# Reshaping a nanobody against a Capnocytophaga DUF4286 protein

The target was a DUF4286 domain-containing protein from Capnocytophaga.

Target sequence: MYIYNLTSVVSIEVQKQWLDWLKNEYALSIKNKGQIDEIRVFKILNLEKEHTYAIHHQTSSPQNLMSFIQEDIPKIQAECFRKFSDKVLMFGTELKEIEL

Starting nanobody, numbered sequentially along the chain: DVQLVESGGGLVQPGGSLRLSCAASGFTSDYYVQGWFRQAPGKEREFIGAIPVVLGTTYYADSEQGRFTISRDNSKNTLYLQMNSLRPEDTAVYYCAKIRGFFSPRNAEDYVDYWGQGTLVTVSS

The predicted pose of the binder on its target:
Amino acid sequence: MYIYNLTSVVSIEVQKQWLDWLKNEYALSIKNKGQIDEIRVFKILNLEKEHTYAIHHQTSSPQNLMSFIQEDIPKIQAECFRKFSDKVLMFGTELKEIEL
Amino acid sequence: DVQLVESGGGLVQPGGSLRLSCAASGFTSDYYVQGWFRQAPGKEREFIGAIPVVLGTTYYADSEQGRFTISRDNSKNTLYLQMNSLRPEDTAVYYCAKIRGFFSPRNAEDYVDYWGQGTLVTVSS
Repeated sequence: MYIYNLTSVVSIEVQKQWLDWLKNEYALSIKNKGQIDEIRVFKILNLEKEHTYAIHHQTSSPQNLMSFIQEDIPKIQAECFRKFSDKVLMFGTELKEIEL
Repeated sequence: DVQLVESGGGLVQPGGSLRLSCAASGFTSDYYVQGWFRQAPGKEREFIGAIPVVLGTTYYADSEQGRFTISRDNSKNTLYLQMNSLRPEDTAVYYCAKIRGFFSPRNAEDYVDYWGQGTLVTVSS
């Protein structure tokens, strides 16, 4: 199991608009491409910047993970910057599940 | 205006240590990432590591073997690269960068908004 995690720090000024974009446009756009199996969004607790979120993009395919990073992430960054400018920071990490 | 000024480069013997600094100014927001890159002669520029300003978690390239440590002094808005156990292959121009986000070590350079001028590190006997 692979996850591309986007950590998103969102200023209070745009938080509502950002969450609306995430729910109404972002998740549907990614789901329709079929490279990502599931998207889950978490609010990160106990941080100095209270409006920090983790967006998990889950796939079983390392090839789909690579394609997502190379093809979709640049578009996501560009759209996020166009809509929210310097009021949202998104950065990502690649995760592989470790079996316990 | 946004400025990134590297310092601390120079000539050092193999096995030595060096600390690079990057003083940042002119930013109106904390919503960015600072990072270090290097470019050896005749090679492509490569990512070393990065730190998101607001979270302080450090991310390193997969090729990093624990000889380099990135840190920040938030009060001075200064990024540091501590380099230990230097080898001749570490000879490069080292760049400080302001990054819109860090989406992968493979793609970090594509998200750089501002580069410093670079500082030369030469590791030689």

Every structure and binding effect described here was predicted by computation, not measured.

## 1. I99Y

With I99Y in CDR3, predicted affinity rose, and the variant became the current lead. Neither side chain held a target contact, so any benefit was probably indirect. Elsewhere, binder T28 gained a hydrogen bond to target D86 and binder F102 met target I73, while CDR2 lost some packing.

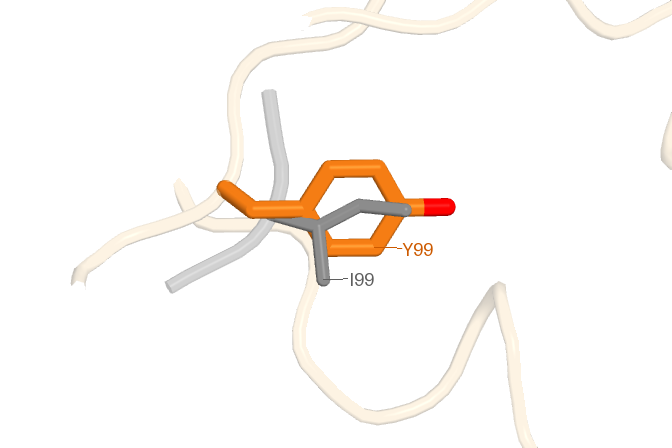
I99Y, with the old side chain gray and the new orange; target residues, blue in other close-ups, are too distant to appear. Each close-up shows one of several predicted models, with close polar atoms joined by dashes; the text follows the consensus of the predictions, so the two can differ.

## 2. G101L

G101L underperformed the current lead by a wide margin in silico. Leucine kept glycine's backbone hydrogen bond with target M90 and added contacts with target F81 and D86, but binder S29 lost its bond to that aspartate's backbone. A side chain here may have crowded the interface.

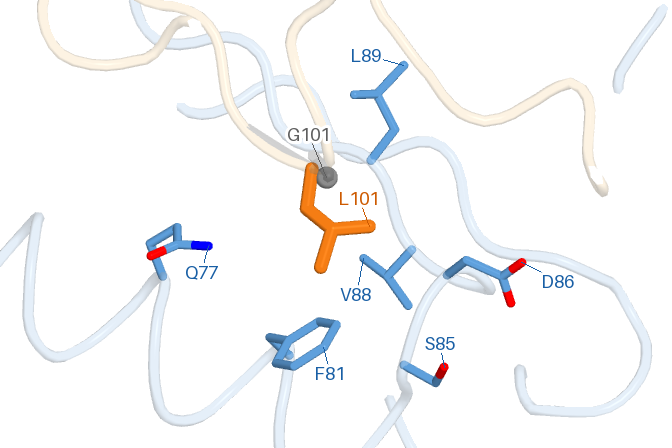
G101L beside target F81, D86, V88 and L89.

## 3. D30R, Y32F and D110N

Together, D30R, Y32F and D110N raised predicted affinity and were carried forward. Binder R30 formed a salt bridge with target E50, where aspartate had no lasting partner. Binder position 32 still only grazed target L89, and position 110 stayed unengaged. The charge reversal was a plausible contributor, though not isolated.

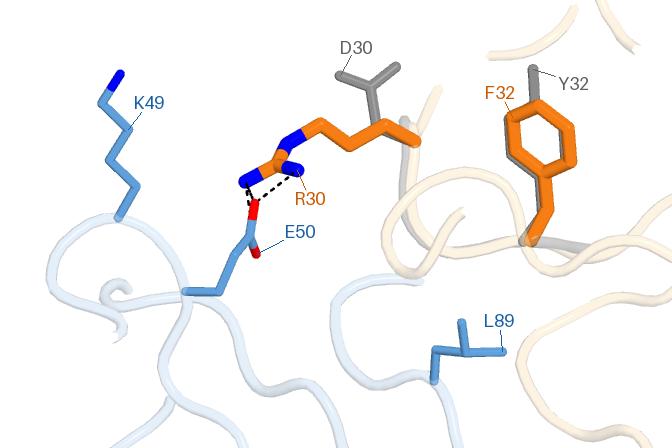
D30R and Y32F with target K49, E50 and L89.

## 4. V33I, R100V and G101V

Predicted affinity fell sharply with V33I, R100V and G101V. Binder I33 extended its reach to target F91, and position 100 stayed against target F81. Binder V101 pressed into target F81, D86, V88 and L89, while CDR1 lost contacts with D86. This echoed the possible crowding in step 2, though the causes were not separated.

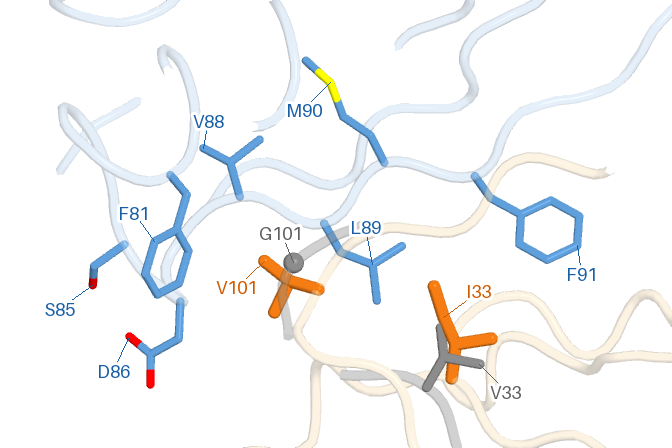
G101V and V33I among target F81, D86, L89 and F91.

## 5. F32Y

The reversion F32Y underperformed in silico. Either ring only brushed target L89, but packing was lost between binder Y31 and target D86, and between binder R106 and target E94. Phenylalanine was thus preferred, although its own contacts did not show why.

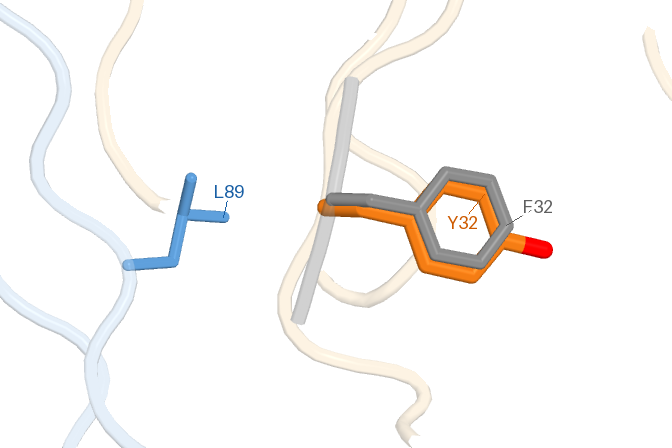
F32Y next to target L89.

## 6. R30D, Y31E and R106H

Combining R30D, Y31E and R106H lowered predicted affinity greatly. Binder position 30 lost its salt bridge to target E50, and position 31 gave up target V9, S11, D86, K87 and L89. Binder H106 reduced the salt bridge with target E94 to a hydrogen bond. The acidic target surface around E50 and D86 may have repelled the new carboxylates.

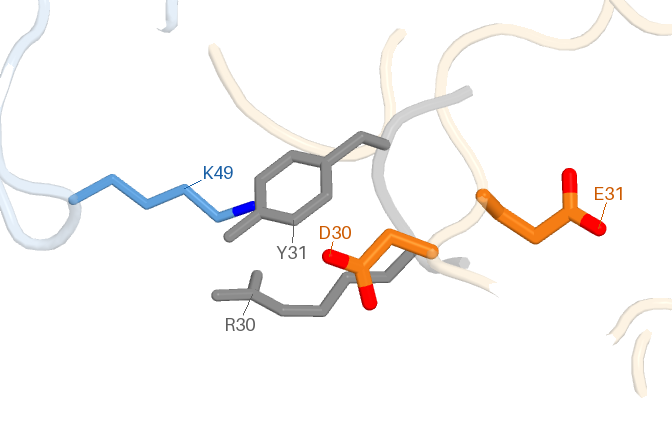
Y31E and R30D near target K49, with the old binder laid onto the new pose.

## 7. Y31H, R100M and S104M

The variant bearing Y31H, R100M and S104M strongly underperformed in silico. Binder H31 hydrogen-bonded to target E50 but let go of D86, K87 and L89. Binder M100 traded target F81 for D86, and binder M104 replaced a hydrogen bond to target Y4 with packing against Y4, I69 and G92. The new contacts apparently did not repay the losses.

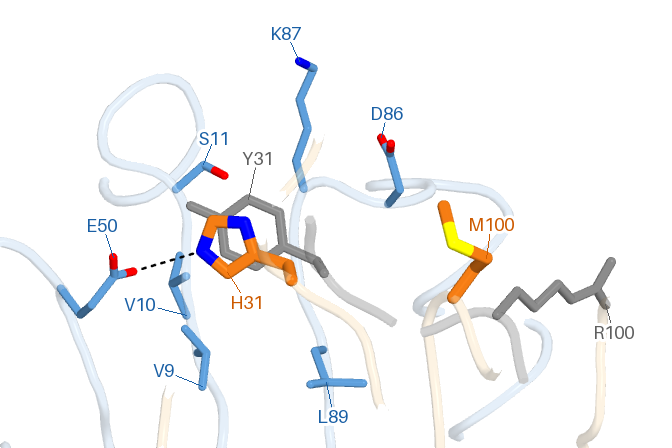
Y31H and R100M with target V9, S11, E50 and D86.

## 8. V54L, F102V and R106K

A steep fall in predicted affinity followed V54L, F102V and R106K. Binder F102 had nestled among target L6, I73, Q77 and M90; valine no longer reached L6 or I73, perhaps leaving this largely hydrophobic pocket underfilled. Binder L54 only skimmed target V9, while binder K106 preserved the salt bridge to target E94.

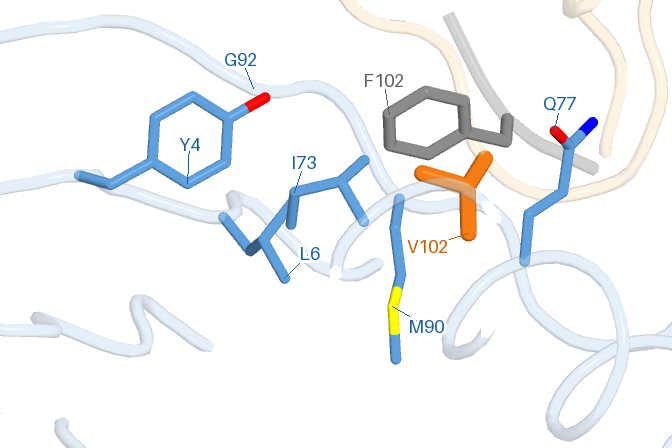
F102V facing target L6, I73, Q77 and M90.

## 9. F32Y, F102Q and S104N

F32Y, F102Q and S104N together underperformed heavily in silico. In the target pocket, glutamine retained only Q77, consistent with a polar group being a poor match for nonpolar walls. Binder N104 lost serine's hydrogen bond to target Y4, and F32Y had already proved unfavorable alone.

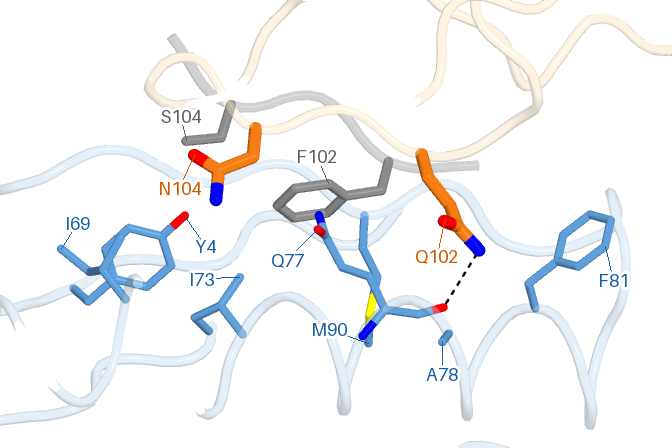
F102Q and S104N near target Y4, I73, Q77 and M90.

## 10. S29K, Y59M and N107L

With S29K, Y59M and N107L, predicted affinity dropped far below that of the current lead. Binder positions 28 and 29 lost hydrogen bonds to target D86, as did position 107 to target Q70. Closer packing of binder M59 against target F91 seemingly could not compensate.

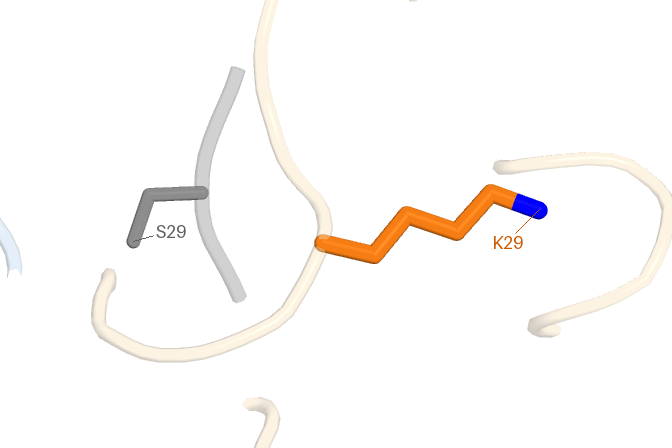
S29K, with the old binder laid onto the new pose and no target residue near enough to draw.

## 11. Y31R, Y99L and N107D

The combination of Y31R, Y99L and N107D outperformed the current lead in silico and replaced it. Binder R31 lay along target V9, K87 and L89 and hydrogen-bonded to the backbone of D86 and K87, roles suited to arginine's long stem and polar tip. Binder L99 remained unengaged, and the bonds from binder T28, S29 and position 107 disappeared.

CDR3 also shifted: binder F102 now paired with the backbone of target M90 and G92, and binder F103 took over the hydrophobic pocket. CDR2 regained packing against target F91. No single substitution could be credited.

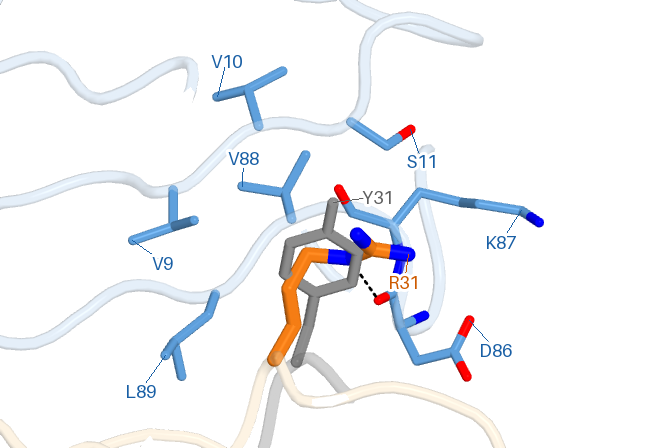
Y31R alongside target V9, D86, K87 and L89.

## 12. F32Y, F102M and F103L

Predicted affinity fell steeply with F32Y, F102M and F103L. Binder M102 kept the backbone pairing and touched target F91, while binder L103 stayed in the pocket but lost F91. Binder R31 also slipped off target L89. Removing the aromatic rings may have mattered, but these modest contact changes did not fully explain the drop.

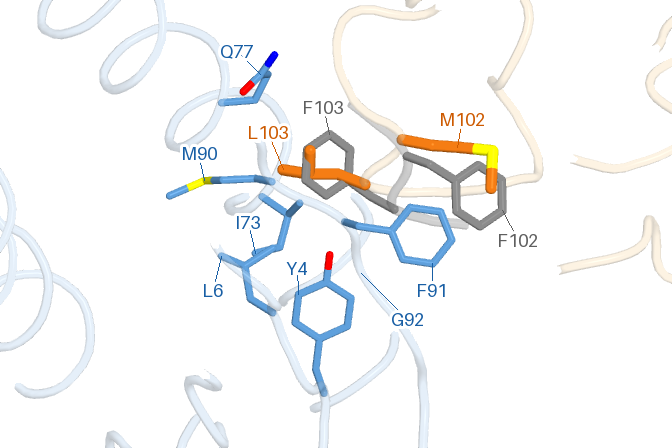
F103L and F102M with target L6, I73, M90 and F91.

## 13. R31S

On its own, R31S underperformed severely in silico. Serine made only glancing contact with target D86 and L89, losing arginine's packing and its hydrogen bonds to the target backbone. It was probably too short to span this patch.

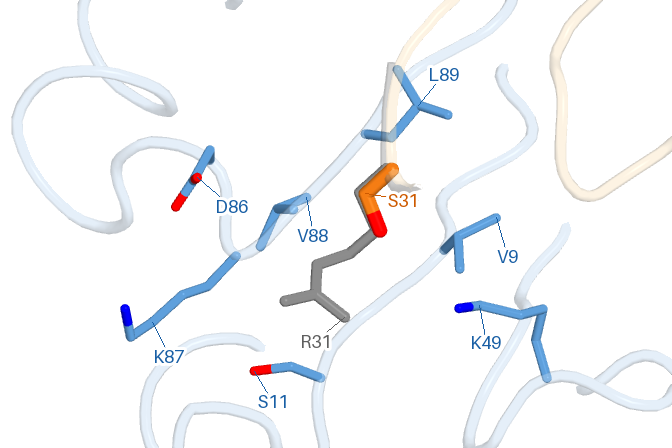
R31S near target V9, D86, K87 and L89.

## 14. V33E

V33E caused a large fall in predicted affinity. Valine had rested against target L89, whereas the glutamate variant could not be placed reliably on the target. Burying a charge against leucine would be costly, a likely explanation that no dependable structure could confirm.

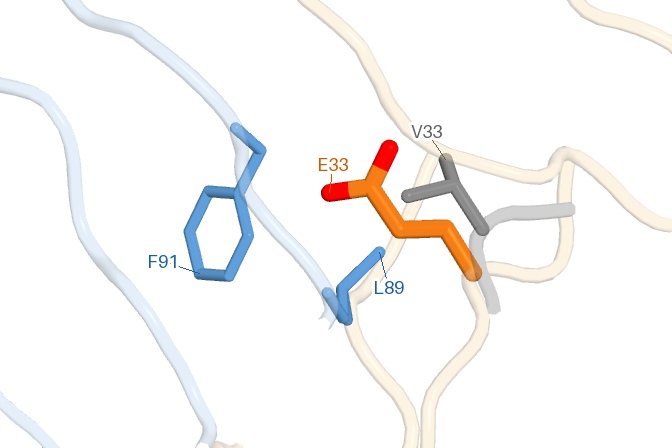
V33E with target L89 and F91.

## 15. R31F, F103L and D107G

In silico, the set R31F, F103L and D107G greatly underperformed. Binder F31 covered a broad patch but could not supply arginine's hydrogen bonds. Binder L103 left the pocket and took over the backbone pairing from F102, suggesting that the loop had slipped. Binder G107 lost only a faint contact with target I69.

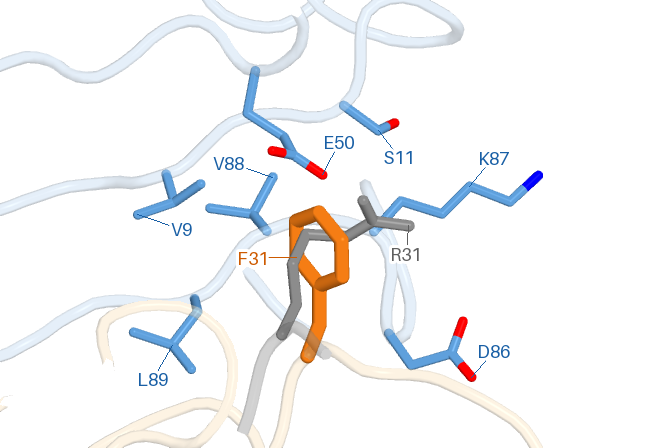
R31F against target V9, S11, D86, K87 and L89.

## 16. R31D

Predicted affinity plunged with R31D. The modelled complex was too uncertain to assign contacts. Aspartate lacks arginine's reach and its hydrogen-bond donors for the backbone of target D86 and K87, and may also have been repelled by D86.

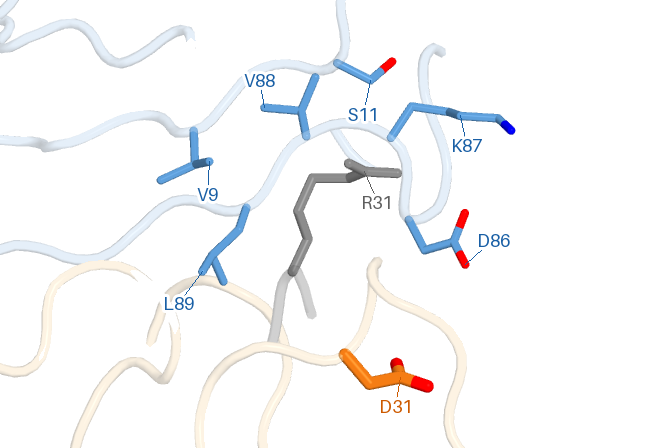
R31D near target V9, D86, K87 and L89, with the variant laid onto the earlier design's pose.

## 17. R30K, V54I and F102V

R30K, V54I and F102V jointly underperformed by a large margin in silico. Binder position 30, already disengaged in the current lead, stayed so, and position 54 moved from target V9 to E50. Binder V102 kept the backbone bond to target G92 but lost that to M90, possibly loosening the loop's hold on the strand.

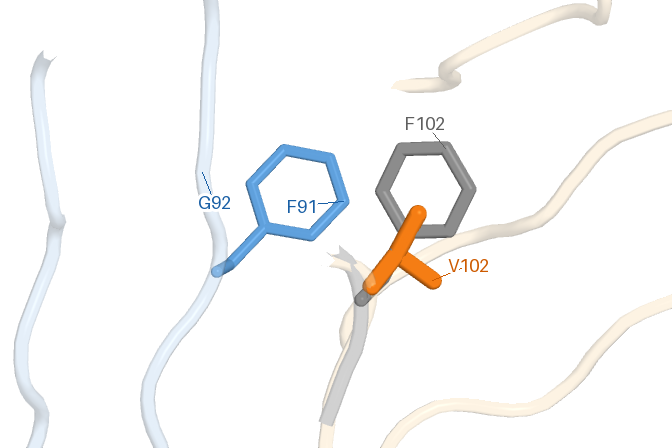
F102V beside target F91 and G92.

## 18. F103L

F103L alone sharply lowered predicted affinity. Leucine kept the backbone hydrogen bond to target Y4 and touched I73, P74 and Q77, but lost target L6, M90 and F91. The larger, flat ring apparently filled this site better, so the same substitution may have contributed in steps 12 and 15.

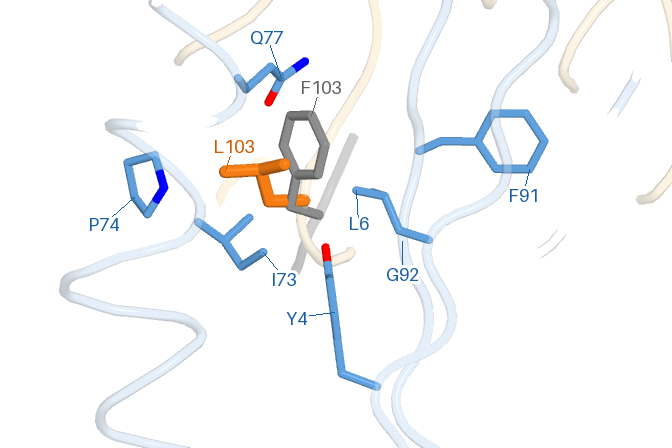
F103L among target Y4, L6, I73, P74 and Q77.

## The resulting design

The best design came from step 11 and far outperformed the start in silico. It carried D30R, Y31R, Y32F, I99L, N107D and D110N, and its interface was predicted with confidence.

Final sequence: DVQLVESGGGLVQPGGSLRLSCAASGFTSRRFVQGWFRQAPGKEREFIGAIPVVLGTTYYADSEQGRFTISRDNSKNTLYLQMNSLRPEDTAVYYCAKLRGFFSPRDAENYVDYWGQGTLVTVSS

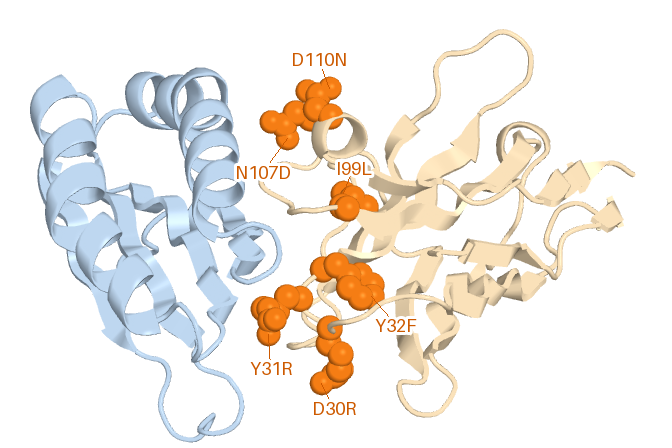
The final complex, with the target pale blue, the binder pale orange and side chains that differ from the start as orange spheres.

## What this target wanted from a binder

The predictions favored a binder gripping the target strand around L89 to G92. In CDR3, that meant glycine at 101, F102 pairing with the target backbone, and aromatic F103 against target L6, I73, Q77 and M90. Binder R106 supplied a positive charge for target E94, and binder Y111 covered target Q77.

In CDR1, they favored arginine at 31, combining packing with hydrogen bonds, followed by phenylalanine at 32 and nonpolar valine at 33. Binder P52, V54, L55 and Y59 added largely hydrophobic cover over target V9 and F91, though none was tested alone.

They disfavored acidic residues at binder positions 31 and 33, a short side chain at 31, tyrosine at 32, bulk at 101 and leucine at 103. Replacements of binder F102 also fared poorly, but always accompanied other substitutions.